A serine near the start of a helix, flanked by an aspartate and a valine, marks one edge of the site considered here. It belongs to a phosphopantetheine-binding protein from Dolichospermum circinale, the target of a 121-residue nanobody. All structures and outcomes below were computed rather than measured, so any effect on binding is a prediction that may be mistaken.

The target sequence, possibly a single domain of the protein, was: MNNRQEILEILGEAMEINSAELTEETVLESLGDAWDSVAILSVISIIDSHAQTSIPVNLIVESKTIKNLIDLVYKNDN

The starting nanobody was: EVQLVESGGGLVQPGGSLRLSCAASGRRGSDAAIGWFRQAPGKGRELVASISWSGDRTYYPDSVEGRFTISRDNAKRMVYLQMNSLRAEDTAVYYCAALGYGEDGEVELYWGQGTQVTVSS

Folding the sequences together gives this model.
Amino acid sequence: MNNRQEILEILGEAMEINSAELTEETVLESLGDAWDSVAILSVISIIDSHAQTSIPVNLIVESKTIKNLIDLVYKNDN
Amino acid sequence: EVQLVESGGGLVQPGGSLRLSCAASGRRGSDAAIGWFRQAPGKGRELVASISWSGDRTYYPDSVEGRFTISRDNAKRMVYLQMNSLRAEDTAVYYCAALGYGEDGEVELYWGQGTQVTVSS
Repeated sequence: MNNRQEILEILGEAMEINSAELTEETVLESLGDAWDSVAILSVISIIDSHAQTSIPVNLIVESKTIKNLIDLVYKNDN
Repeated sequence: EVQLVESGGGLVQPGGSLRLSCAASGRRGSDAAIGWFRQAPGKGRELVASISWSGDRTYYPDSVEGRFTISRDNAKRMVYLQMNSLRAEDTAVYYCAALGYGEDGEVELYWGQGTQVTVSS
């Protein structure tokens, strides 16, 4: 299981953004064109590969911040 | 609602090429991306290429960049993955996937059945 910083960096790579410029408070819509349906597919892939359970795509699409996405990776983590 | 059928897999030598096809039918969102994922034995599925509805935006991870090219023909409802300079590590089942609406109206990721690609001498 990767830690939260590692997941943040992986998300940045998938959206082709410098991960040093991302924080958990970053608003996805503020990323403009970097947060589009292509990015959503990449993020779905990342969450699917790192989460313990299957995460509904709607929760990913409805996310507003980087924190929301990372939280989904650990949603049912015990 | 979305049906996807992959084809074009097979056995190829290292350095060779294959072109995969994905026939998509059913209801689709106006700006939904379609992507290719692969799954090697004992590993999870990884995204290897994706393309926007318009075709203007594509994505490739570093492992395949410069070797794989995704394209689409919306009139034929086809998405293609051109794979060049194939390596043994590219051996996997390749799936196409698309965002779509389920019976409850929720957004879901739909998968095809997969097509095997084997890169071996």

Residues are numbered sequentially along each chain, not by an antibody scheme. At the start, the binder's A33, F37, L47, L99 and L109 lay against the target helix running through S37, V38, I40, L41, S42, I44 and S45. Binder R57 formed a salt bridge with target D36, binder Y59 rested on target A14, and CDR3 hydrogen-bonded to target N58. Each trial made several changes to the baseline, the best binder up to that point.

The first trial introduced G35Y, I51V and E108R, which produced a large predicted loss in binding. G35 in CDR1 had grazed target L41, I51 in CDR2 had grazed target V38, and E108 in CDR3 had no stable partner. The variant could not be placed reliably on the target. A tyrosine may not have fitted the space left by glycine, though that change was not tested alone.

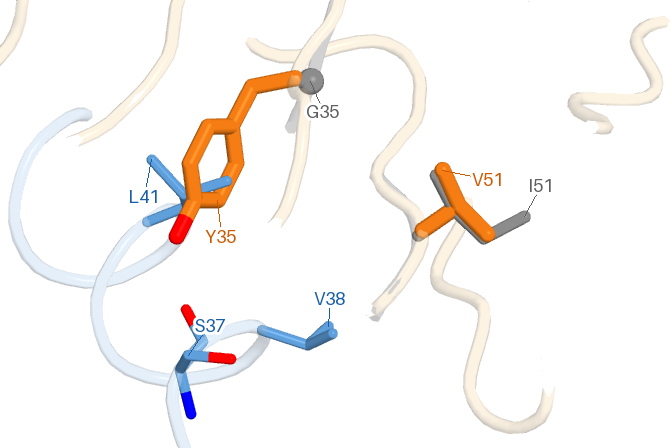
G35Y and I51V laid onto the baseline pose near target S37, V38 and L41, with old side chains gray, new ones orange and target residues blue. The close-ups each come from a single predicted structure, whose polar contacts are dashed; the text follows the consensus of the predictions, so the two can differ.

Adding I34V, S50V, I51Y and S52M in the second trial was expected to make binding much weaker. All four original residues, one in CDR1 and three in CDR2, had lightly brushed target V38 or L41, and no dependable complex emerged without them. Three replacements were larger, so crowding beside the helix was a possible cause.

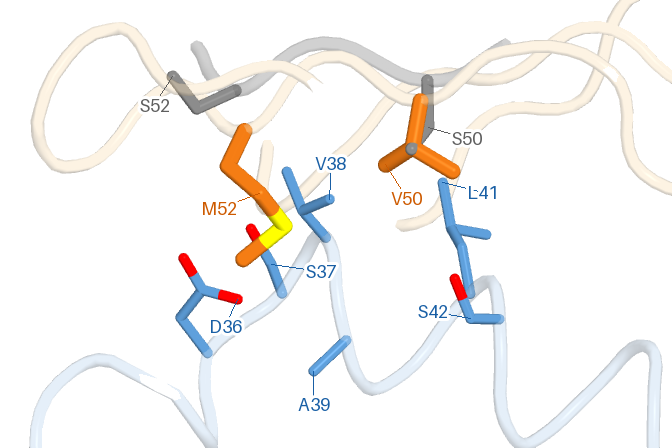
S52M and S50V laid onto the baseline pose near target V38, L41 and S42.

The third trial combined A33S, G100L, E106T and V107A, and improved predicted affinity. A33 had packed against target S37, V38 and L41 and bonded to S37 through its backbone. Serine, which adds a small hydroxyl, gave up that packing but still hydrogen-bonded to target S37. In CDR3, T106 lost the glutamate's bond to target N58, A107 kept the backbone bond to it, and position 100 remained out of contact.

Elsewhere, binder F37 gained packing on target I44, binder S50 met target L41, and binder R45 formed a backbone hydrogen bond with target D48. The nanobody may have settled more favorably along the helix, but no single change could take the credit. All four entered the baseline.

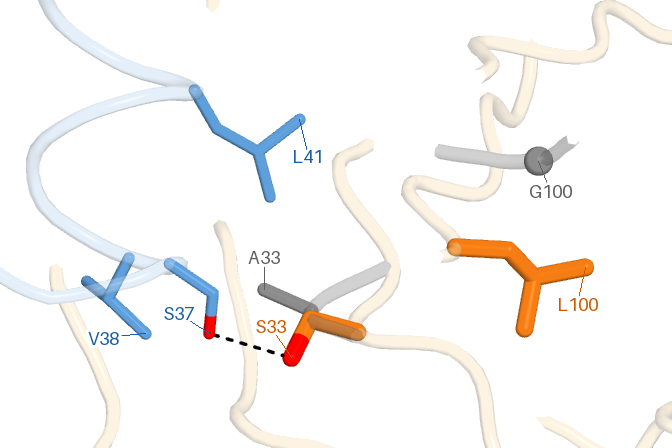
A33S and G100L, with target S37, V38 and L41.

With S52P, R57K, L99K and A107Y in the fourth trial, modelled binding deteriorated sharply versus the baseline. R57 in CDR2 had been forming salt bridges with target E16 and D36 and a hydrogen bond to the backbone of target D33. L99 in CDR3 had covered target S37, I40 and L41. The variant had no trustworthy pose. Lysine offers fewer hydrogen-bonding groups than arginine, and at 99 it brought charge to a largely nonpolar patch, so either could have contributed.

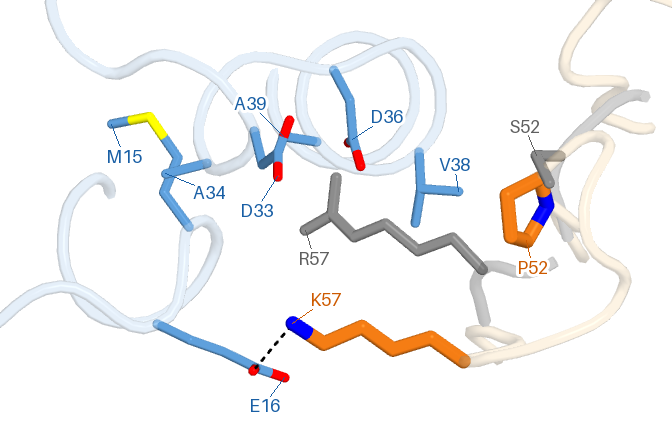
R57K and S52P, with target E16, D33, D36 and V38.

Under S50N, Y101V and L109V, the fifth trial, computed affinity fell steeply. N50 added packing on target V38 and a hydrogen bond to its backbone. In CDR3, however, V101 lost the tyrosine's contact with target V61, and the shorter V109 lay on target V57 instead of I44. Binder F37 also left target I44, and binder R45 lost its bond to target D48. The new contacts apparently did not make up for these losses.

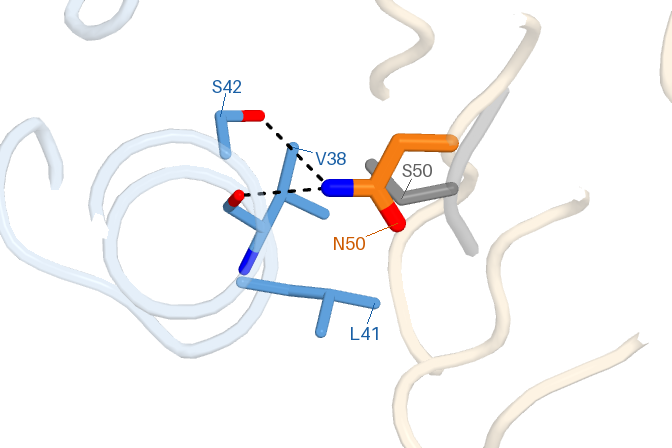
S50N, with target V38, L41 and S42.

Introduced into the baseline in the sixth trial, G29A and E108D produced a predicted gain in binding. Position 29 in CDR1 had no lasting contact before or after, and shortening the acid at 108 merely removed a faint touch on target V57. The contacts did not explain the gain. Both changes were carried forward.

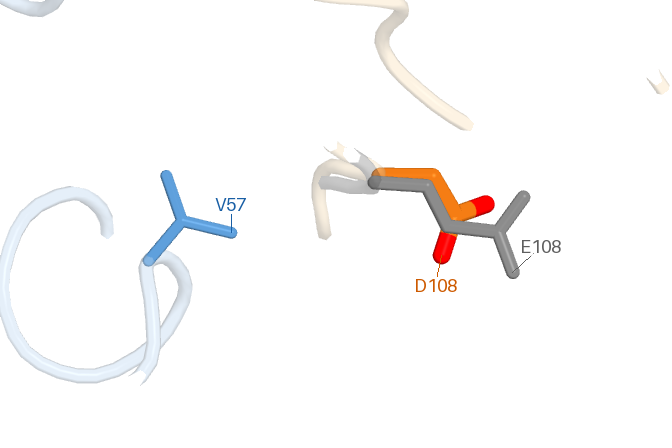
E108D, with target V57.

Adding Y59V, Y101K, G105Y and A107L in the seventh trial was predicted to weaken binding greatly. Y59 in CDR2 had spanned target A14 and E16, whereas the smaller valine lay on target V38. K101 and Y105 found no steady partner. L107 packed against target V61, but the backbone bond to target N58 disappeared, as did the contact of binder L109 with target I44. Losses on both sides of the site probably added together.

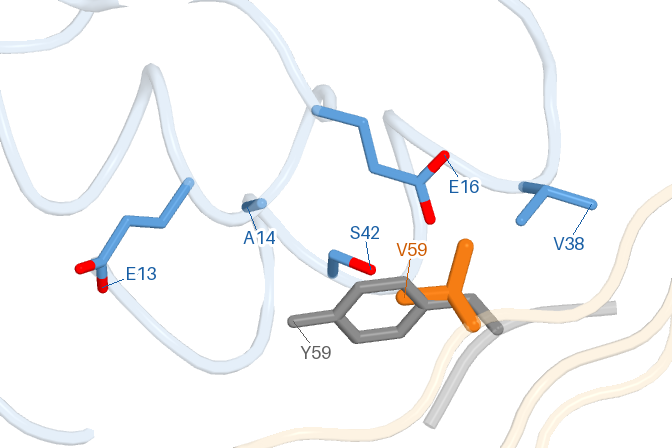
Y59V, with target A14, E16 and V38.

The eighth trial paired S50N with A107I and greatly reduced predicted affinity. S50 had rested on target L41 and A107 had bonded to target N58, but the variant's position was too uncertain to assign contacts. Both changes enlarged a small residue at the interface, which may have disturbed a close fit.

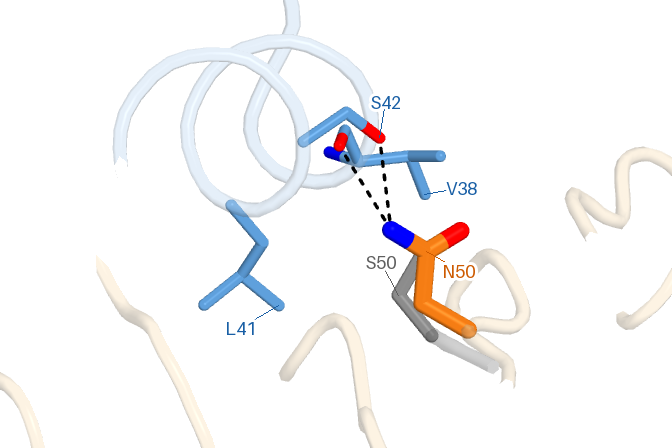
S50N, with target V38, L41 and S42.

With S33A and Y101I in the ninth trial, modelled binding held roughly steady. Alanine replaced the hydrogen bond to target S37 with packing, and I101 only skimmed target S37, I40 and V61. Binder A107 gained contact with target V57 and V61, perhaps compensating, while binder S50 left target L41. Neither the hydroxyl at 33 nor the ring at 101 appeared essential. The baseline was retained.

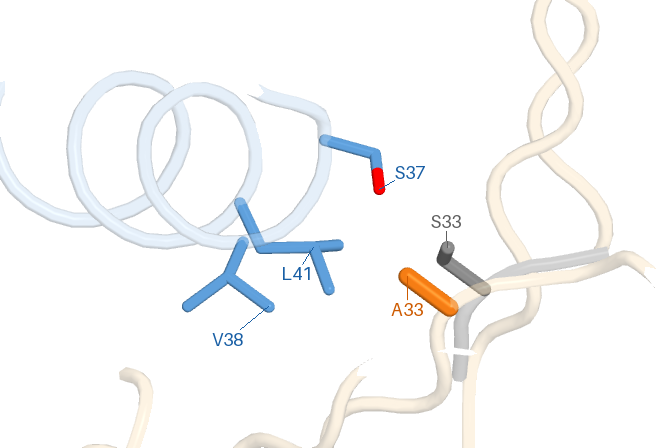
S33A, with target S37, V38 and L41.

Under R57N, L99A, A107D and L109I, the tenth trial, expected affinity dropped a long way. The nanobody adopted a different pose. N57, uncharged, left the acidic target residues E16 and D36 and hydrogen-bonded to target S54 and the backbone of I55. A99 retained only target L41, while D107 and I109 made glancing contacts away from their former partners. Altering so many contact residues together probably removed what had held the original orientation.

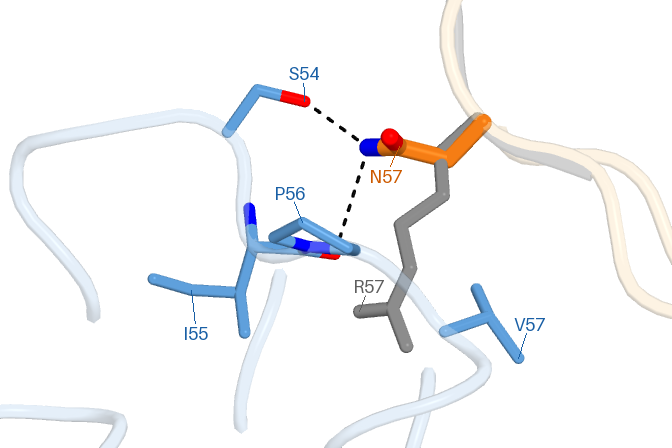
R57N, with the old binder laid onto the new pose beside target S54, I55, P56 and V57.

The eleventh trial introduced S50W, S52Y and Y101M, producing a large computed loss in binding. The two serines had sat by target L41 and V38, and Y101 against target V61. No credible arrangement of the complex was found. Two aromatic rings in place of serines may have left too little room for the helix.

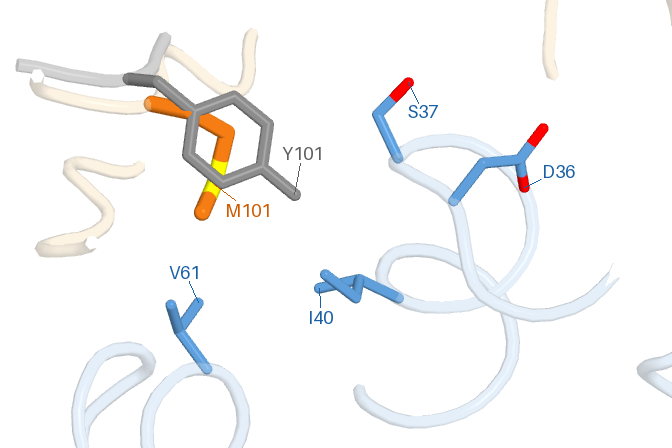
Y101M laid onto the baseline pose near target S37, I40 and V61.

Adding Y101I and E103P in the twelfth trial was expected to make little difference to binding. The isoleucine left target V61 and brushed target S37 and I40, while binder A107 again picked up target V57 and V61, a seemingly even exchange. Position 103 in CDR3 stayed clear of the target. Neither change was kept.

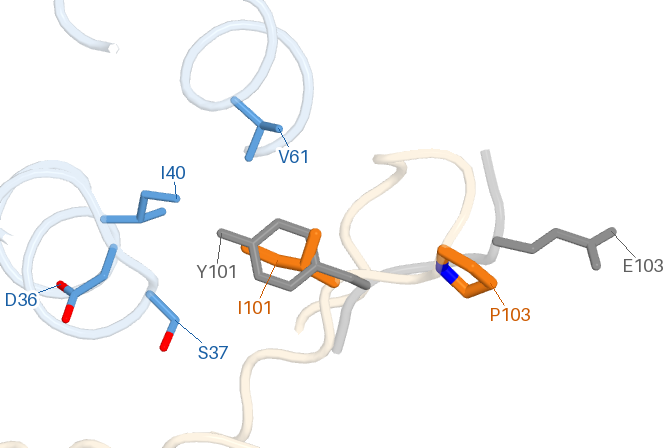
Y101I and E103P, with target S37, I40 and V61.

The thirteenth trial, S30N with E103P, left predicted affinity about as it was. Neither loop position engaged the target steadily before or after, which probably explained the tolerance. The baseline stood.

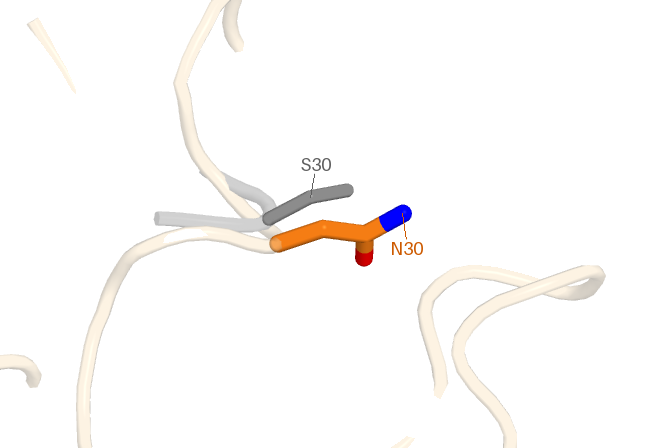
S30N, with no target residue close enough to be drawn.

With S33M, Y59H, L99F and G105L in the fourteenth trial, modelled binding deteriorated severely. The changes replaced the hydrogen-bond partner of target S37, the ring on target A14 and E16, the leucine on target I40 and L41, and a glycine near target V61. No reliable pose remained. Methionine and phenylalanine are nonpolar, but their size or shape may not have suited the helix surface.

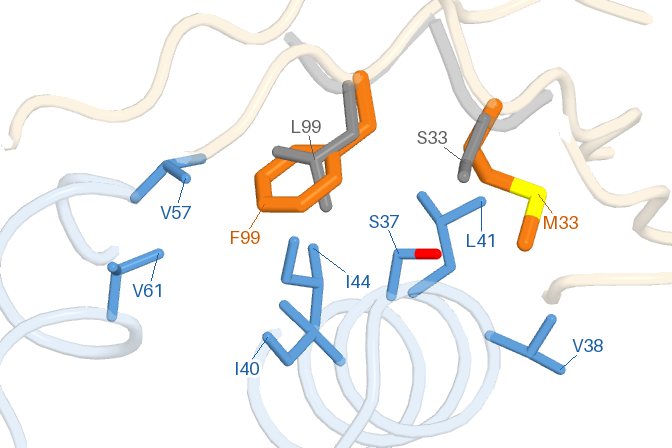
L99F and S33M, with target S37, V38, I40 and L41.

Under S33L and R57F, the fifteenth trial, computed affinity fell far below the baseline. The variant could not be positioned with any certainty. Phenylalanine cannot reproduce arginine's salt bridges to target E16 and D36, and leucine may have been too bulky beside target S37, where serine and alanine had both fitted.

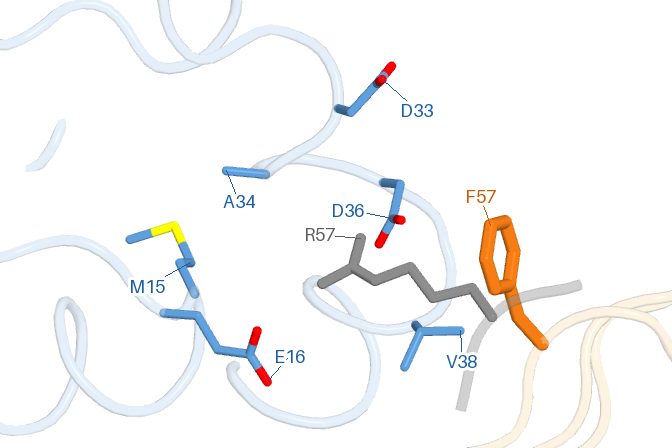
R57F, with target E16, D33, D36 and V38.

The sixteenth trial introduced S33A and L109K, producing a large predicted loss in binding. A33 only grazed target S37 and L41. K109 formed a salt bridge with target D48 but abandoned the leucine's packing on target I44 and V57, and binder R45 lost its bond to target D48. Since S33A had been tolerated in the ninth trial, the lysine was the likelier cause. An ion pair seemed a poor substitute for hydrophobic packing here.

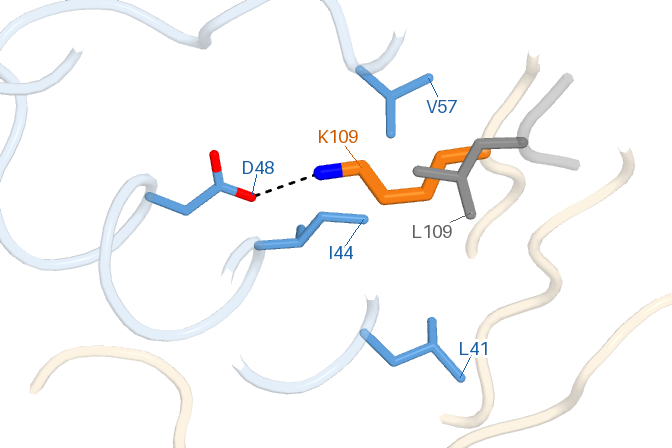
L109K, with target I44, D48 and V57.

Adding R57K, L99S and T106L in the seventeenth trial was expected to make binding far weaker. T106 had scarcely reached target N58, but R57 had engaged the acidic loop residues and L99 the helix. The variant yielded no convincing complex. Serine was probably too small and polar to cover target I40 and L41, although its effect could not be separated from the other two.

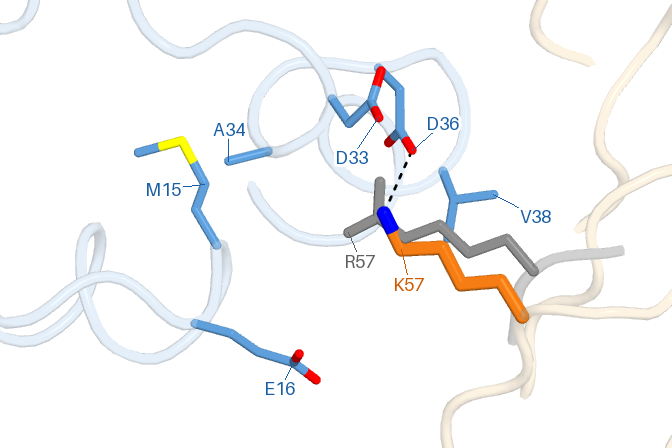
R57K, with target E16, D33 and D36.

The eighteenth trial combined T58I, Y101I and G102Y, and improved predicted affinity. Position 101 traded the tyrosine's packing on target V61 for isoleucine against target S37. Neither 58 in CDR2 nor 102 in CDR3 held a steady contact before or after. Y101I had appeared in two neutral trials, hinting that the other changes contributed, but the contacts did not show how. All three were kept.

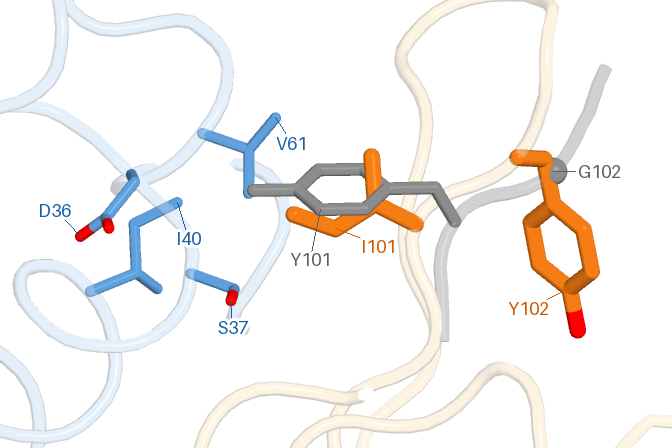
Y101I and G102Y, with target S37, I40 and V61.

This variant was the best overall, with a confidently modelled interface and predicted binding far better than the start. It carried G29A, A33S, T58I, G100L, Y101I, G102Y, E106T, V107A and E108D.

Its sequence was: EVQLVESGGGLVQPGGSLRLSCAASGRRASDASIGWFRQAPGKGRELVASISWSGDRIYYPDSVEGRFTISRDNAKRMVYLQMNSLRAEDTAVYYCAALLIYEDGTADLYWGQGTQVTVSS

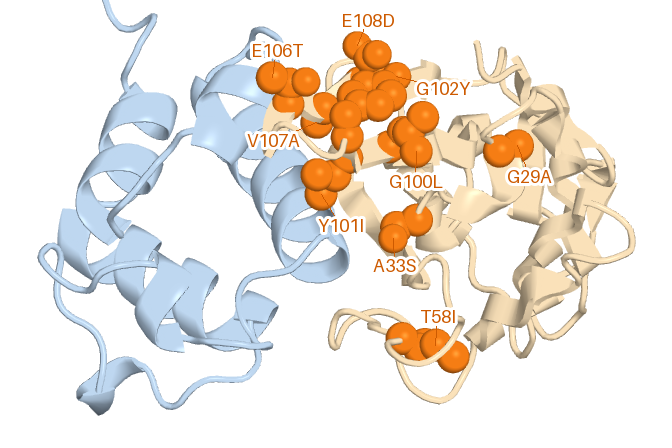
The final complex, with the target pale blue, the binder pale orange and the side chains that differ from the start as orange spheres.

The predictions favored a binder that covered the target's exposed helix with well-fitted nonpolar side chains: L99 on target S37, I40 and L41, L109 on target I44 and V57, and framework F37 and L47 along target L41 to S45. Around this core they favored binder R57 against target D33 and D36, binder R45 against target D48, and binder Y59 on target A14 and E16. Small residues suited the close approaches, with serine or alanine at 33 beside target S37, serine at 50 and 52, and alanine at 107, whose backbone bonded to target N58. Position 101 accepted tyrosine or isoleucine.

The predictions argued against bulk at those small positions, charge in place of either CDR3 leucine at the core, and replacement of binder R57, even by lysine. Because changes always came in groups, these remained inferences. The favored designs preserved the central contacts and varied mostly the loop residues around them.